User: The target is an ACT domain-containing protein from Clostridia, possibly a single domain of it: MDINLYANLNQGIDSFLRVATTLRRKEITIKSISMITDNYKNTGMRLTIDEEETSVQEVINYMNKLYDVRDIEAQ

The starting minibinder, 72 residues long, is: SSSSSLKIVVEFPSSGSDAEEGREFLRMQVAKLLPLVARLAAGEDVDVTIDVEVEEDDDITYYRITINIDFR

Advisor: Every structure here is modeled and every binding outcome is predicted from that modeled interface, so nothing is measured.

User: The first step changes the binder's third strand with Phe71Trp. What happens?

Advisor: It scores about level with the starting design, which stays the reference, meaning the best design so far. Neither version has a reliable placement on the target, so there are no contacts to compare.

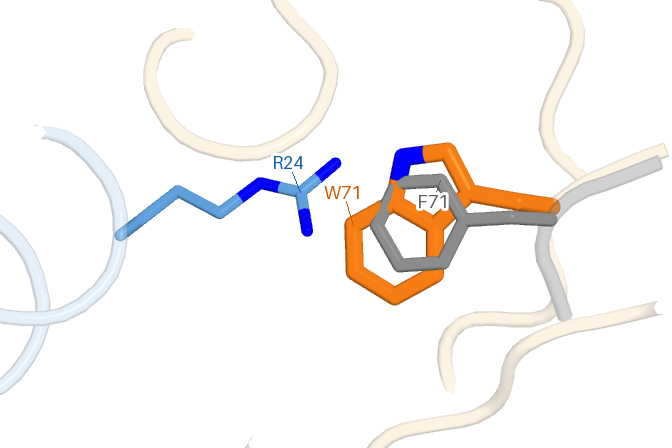
Phe71Trp near target Arg24, with the old side chain gray, the new one orange and target residues blue. Only one of the repeated predictions is pictured each time, with dashes for its possible hydrogen bonds; the text counts only contacts that most of the models share.

User: What about Ser5Trp, in the first strand?

Advisor: Predicted affinity is lower than the reference's. With either a small hydroxyl or a bulky indole here, the binder's position is uncertain, leaving the drop unexplained.

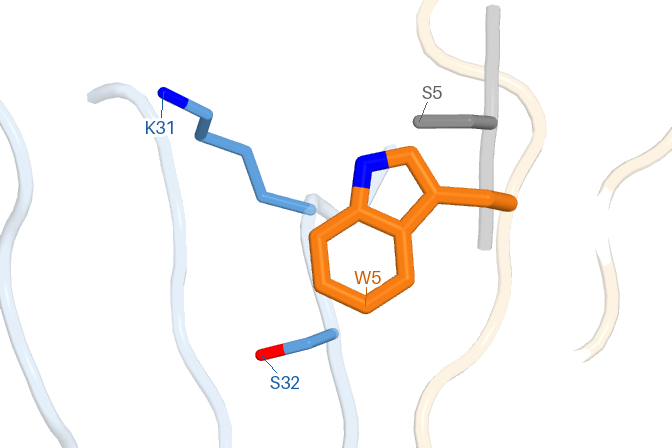
Ser5Trp with target Lys31 and Ser32.

User: And Leu40Gln, in the helix?

Advisor: This is expected to be a weaker binder. A polar amide replaces a hydrophobic side chain, but neither design docks convincingly enough to show why that matters.

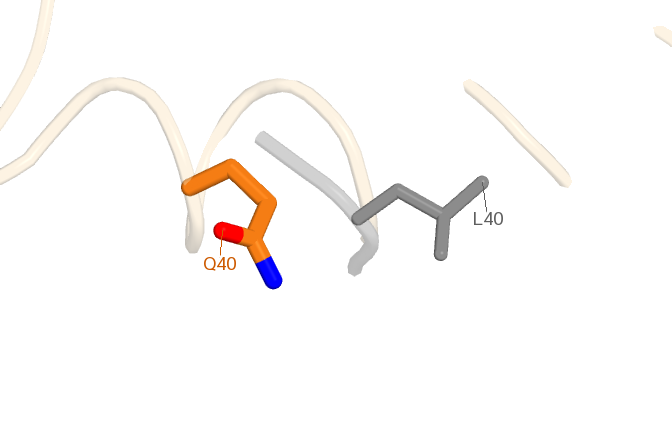
Leu40Gln, with the old binder overlaid on the new pose and no target residue close enough to draw.

User: How does Ile8Leu fare in the first strand?

Advisor: It scores below the reference, still without a dependable pose. Beta-branched residues such as isoleucine generally suit strands, which might contribute, though no contacts support that inference.

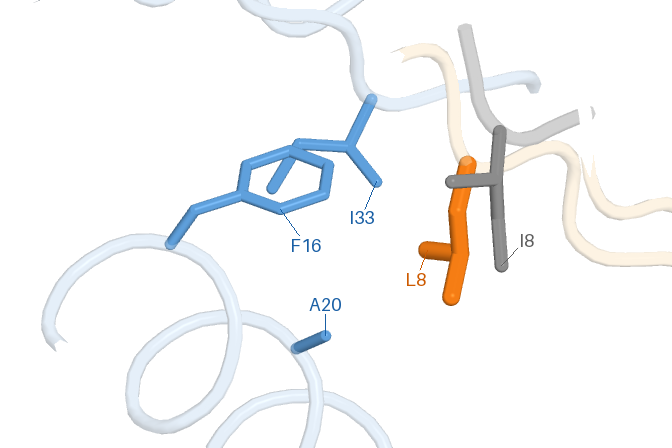
Ile8Leu with target Phe16, Ala20 and Ile33.

User: Suppose Glu11Phe in the first strand comes with Phe71Leu in the third.

Advisor: The pair is predicted to diminish binding. The docking remains unresolved, and the effects of the two changes cannot be separated.

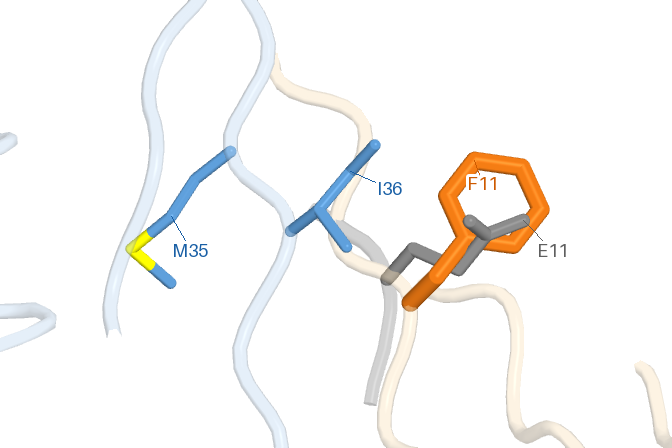
Glu11Phe with target Met35 and Ile36.

User: What about Leu33Phe in the helix together with Phe71Arg?

Advisor: That design scores below the reference. It adds a ring to the helix and trades a strand's ring for a positive charge, but without a trustworthy complex neither change can be singled out.

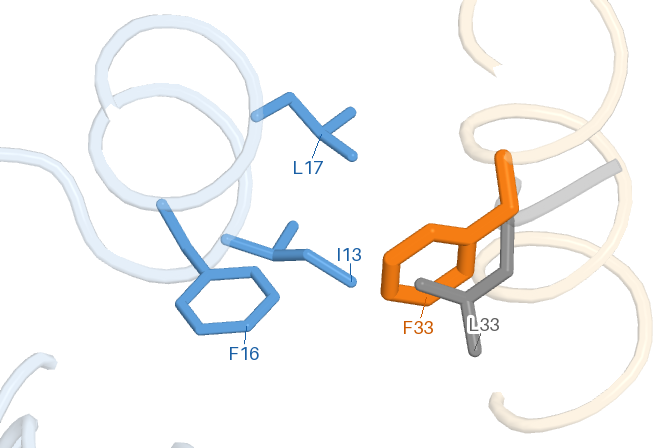
Leu33Phe with target Ile13, Phe16 and Leu17.

User: What does Leu6Thr do in the first strand?

Advisor: Predicted affinity is far higher, and this becomes the reference. With Leu6 the binder has no settled placement. Thr6 now rests against target Ile30 and hydrogen-bonds to its backbone, while neighboring binder Lys7 pairs with a target strand. Threonine favors strands and offers a hydroxyl that leucine lacks, so it plausibly helps align the two strand edges.

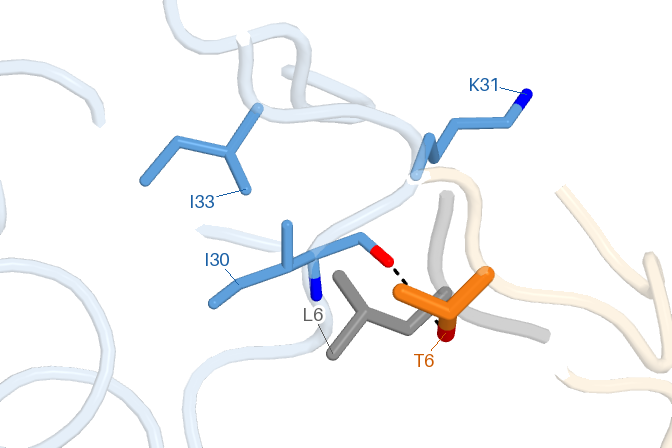
Leu6Thr with target Ile30, Lys31 and Ile33.

User: With Thr6 carried forward, what about Lys7Leu next door?

Advisor: It scores far below the new reference. Binder Lys7 forms backbone-to-backbone hydrogen bonds with target Lys31 and Ile33 and lies against Ser32. Leu7 keeps no consistent contact, and the binder sits differently. Leucine has the same backbone groups, so those bonds alone do not explain the shift.

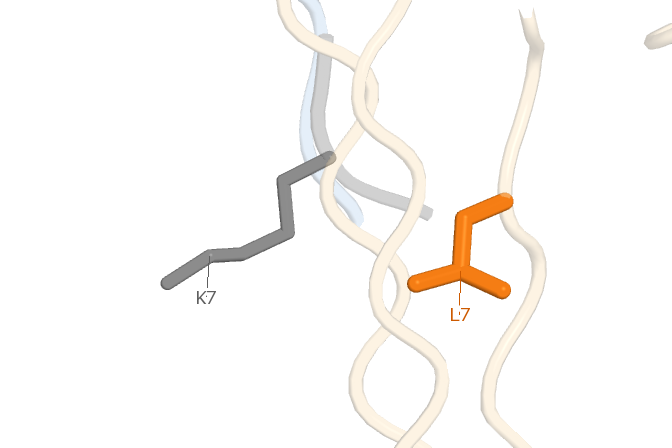
Lys7Leu, with the old binder superimposed on the new pose and no target residue within drawing range.

User: How about Ala42Gln, in the loop after the helix?

Advisor: Predicted binding is essentially unchanged, so the reference stays. Ala42 only grazes target Arg24, whereas glutamine leans against it and forms a hydrogen bond. The cost of ordering a flexible polar side chain may offset that gain.

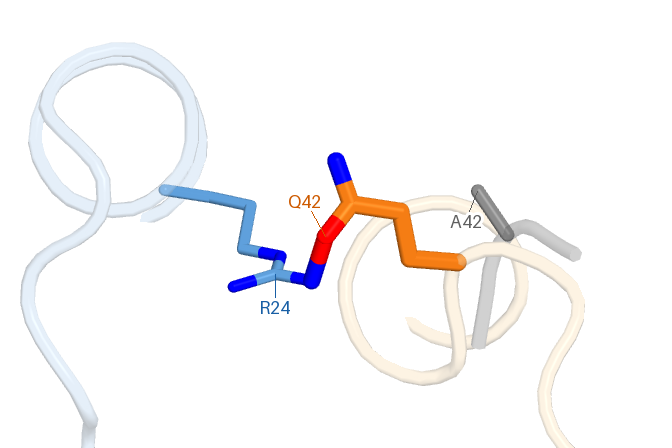
Ala42Gln with target Arg24.

User: And Leu36Val, in the helix?

Advisor: The change is predicted to diminish binding sharply. Leu36 nestles against Leu17 and Ala20 on the target's helix, while with valine the binder has no reliable pose. The shorter side chain probably cannot fill that hydrophobic patch, and it also suits helices less well.

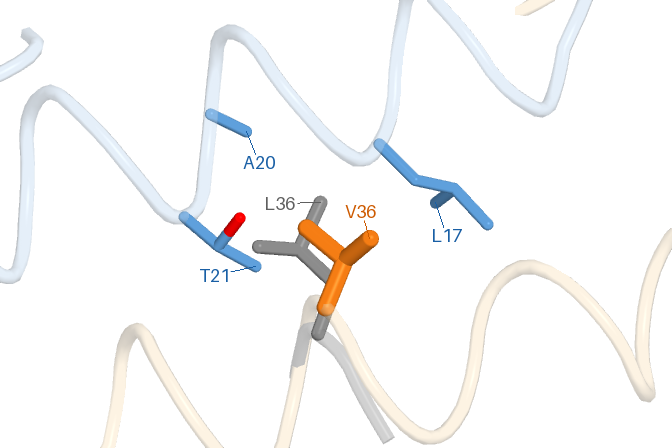
Leu36Val with target Leu17, Ala20 and Thr21.

User: What does Ser5Val do in the first strand?

Advisor: It is expected to give a much weaker binder. Ser5 brushes target Ile30 and Lys31, whereas Val5 has no lasting contact and the binder adopts another pose. Such light original contacts do not account for so large a loss.

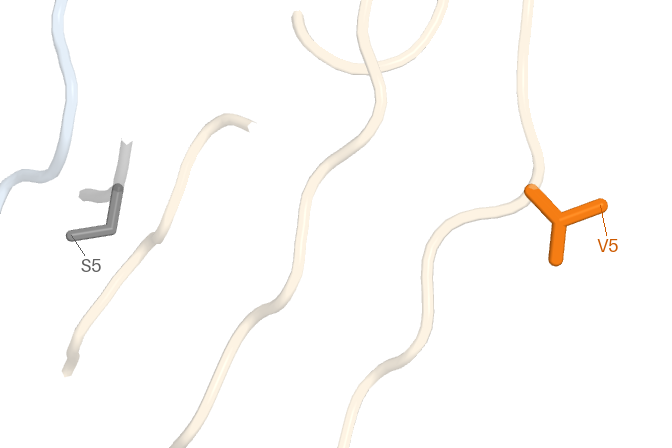
Ser5Val, with the old binder laid over the new pose and no target residue near enough to show.

User: What happens when Lys7Leu is combined with Ala42Val in the loop?

Advisor: Together they score above the reference, and both are carried forward. Leu7 keeps lysine's backbone bonds to target Lys31 and Ile33 and its contact with Ser32. Val42, like alanine, only skims target Arg24. Elsewhere, binder Phe12 loses contact with target Met35, binder Pro13 loses target Asn39, and binder Arg39 approaches the similarly charged target Arg25.

These contacts do not explain the improvement. Since Lys7Leu alone scores far lower, Val42 makes the difference when Leu7 is present, but its effect by itself is unknown.

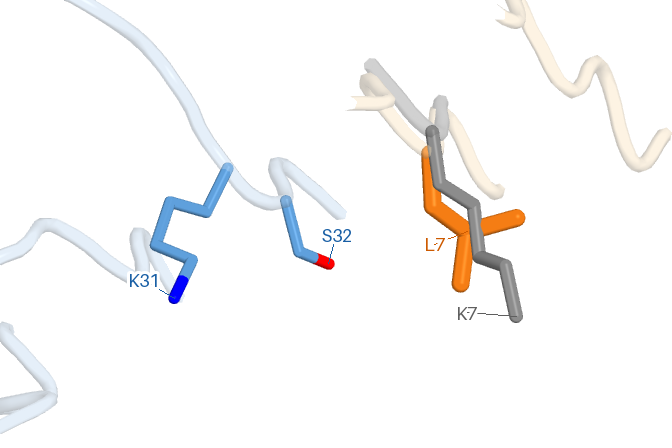
Lys7Leu with target Lys31 and Ser32.

User: How does Arg39Val fare in the helix?

Advisor: It is predicted to boost binding and joins the reference. Binder Arg39 lies against target Thr21 and Arg24, with its positive charge near Arg25. Valine gives up Thr21 but retains both the packing and the backbone hydrogen bond with Arg24. Relief of charge repulsion is the likely benefit.

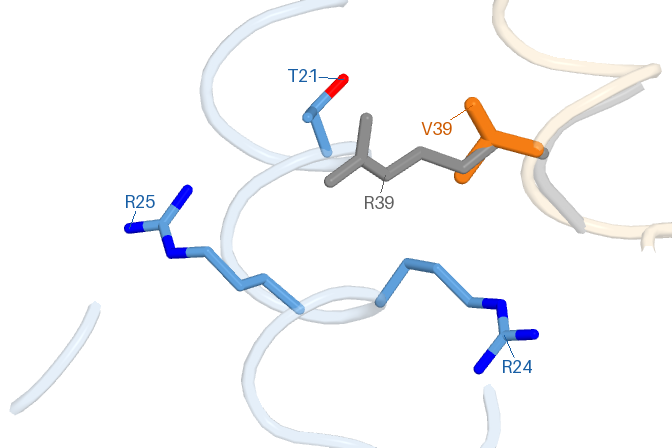
Arg39Val with target Thr21, Arg24 and Arg25.

User: What about Ser5Asp in the first strand plus Tyr62Trp in the third?

Advisor: Predicted affinity is lower, so neither is kept. Asp5, like serine, only brushes target Ile30 and Lys31. Trp62 settles against target Ile36, replacing tyrosine's faint contact with Asn39.

Binder Lys32 and Leu33 gain packing with target Ile13 and Phe16 respectively, and binder Val42 gains a backbone hydrogen bond to target Arg24. However, binder Pro13 and Ile60 lose their respective contacts with target Thr37 and Asn39. Loosening that end of the interface may outweigh the gains, though neither change is isolated.

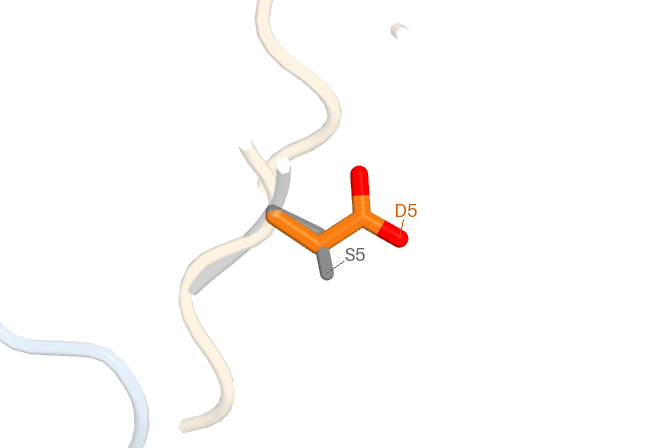
Ser5Asp, with no target residue close enough to draw.

User: And Glu56Val, in the second strand?

Advisor: It scores on a par with the reference and is not kept. Neither residue has a persistent target contact, which probably explains why removing the charge matters little.

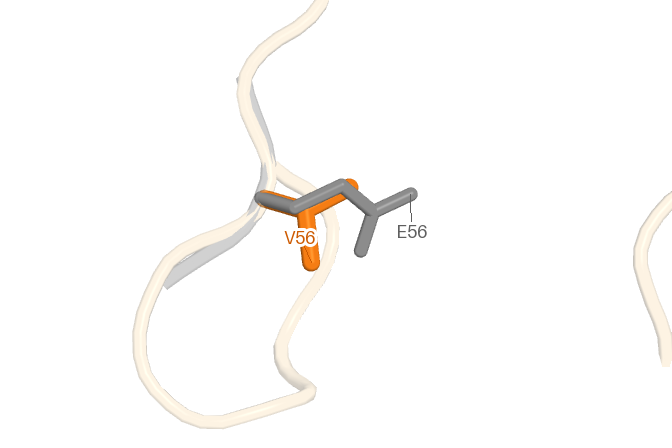
Glu56Val, with no target residue within drawing range.

User: What does Gln29His do in the helix?

Advisor: Expected affinity is about the same, and the reference stands. Histidine rests on target Ile13, which glutamine only grazes. Binder Lys32 also gains contact with target Ile13, and binder Leu33 with target Phe16, yet the extra packing brings no clear predicted benefit.

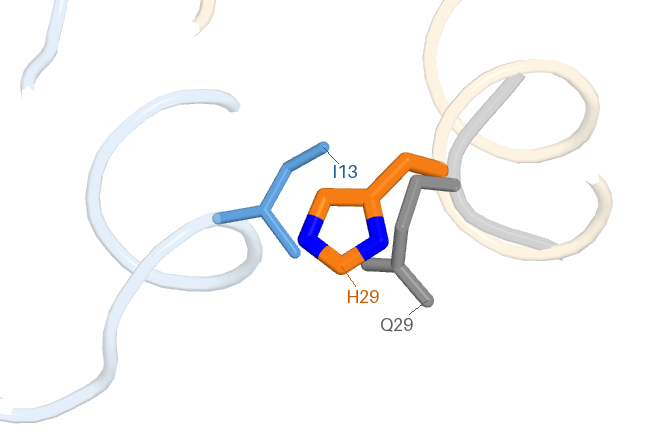
Gln29His with target Ile13.

User: Which design is best overall?

Advisor: The one carrying Leu6Thr, Lys7Leu, Arg39Val and Ala42Val. It scores far above the start and has a confidently predicted interface.

Its sequence is: SSSSSTLIVVEFPSSGSDAEEGREFLRMQVAKLLPLVAVLAVGEDVDVTIDVEVEEDDDITYYRITINIDFR

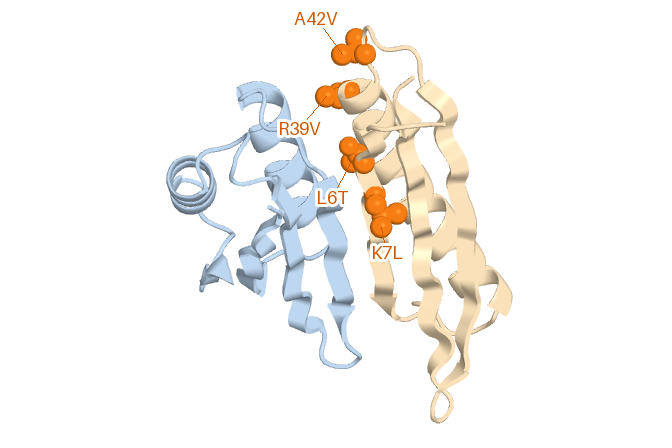
The whole final complex, with the target pale blue, the binder pale orange and side chains that differ from the start as orange spheres.

User: What does this target want from a binder?

Advisor: The predictions favor strand pairing backed by a helix. The backbones of binder Leu7, Val9 and Glu11 hydrogen-bond along target Lys31, Ile33, Met35 and Thr37. At one end, a small hydroxyl-bearing residue, binder Thr6, engages the backbone of target Ile30. At the other, binder Pro13 meets target Thr37 and Asp38, and binder Ile60 meets target Asn39. In between, hydrophobic binder Ile8 and Val10 together cover target Phe16, Ile33 and Met35.

On the helix, the models favor nonpolar side chains: binder Leu33 against target Ile13, Leu36 with its full reach against target Leu17 and Ala20, and Val39 and Leu40 against target Arg24. Positively charged binder Lys32 adds a salt bridge with target Asp14.

The predictions argue against shortening binder Leu36, placing positive charge near target Arg25, or using binder Leu7 without Val42. They also favor keeping binder Ser5, since every design replacing it scores below its reference. Extra contacts at binder positions 29 and 42 are not enough by themselves to raise predicted affinity.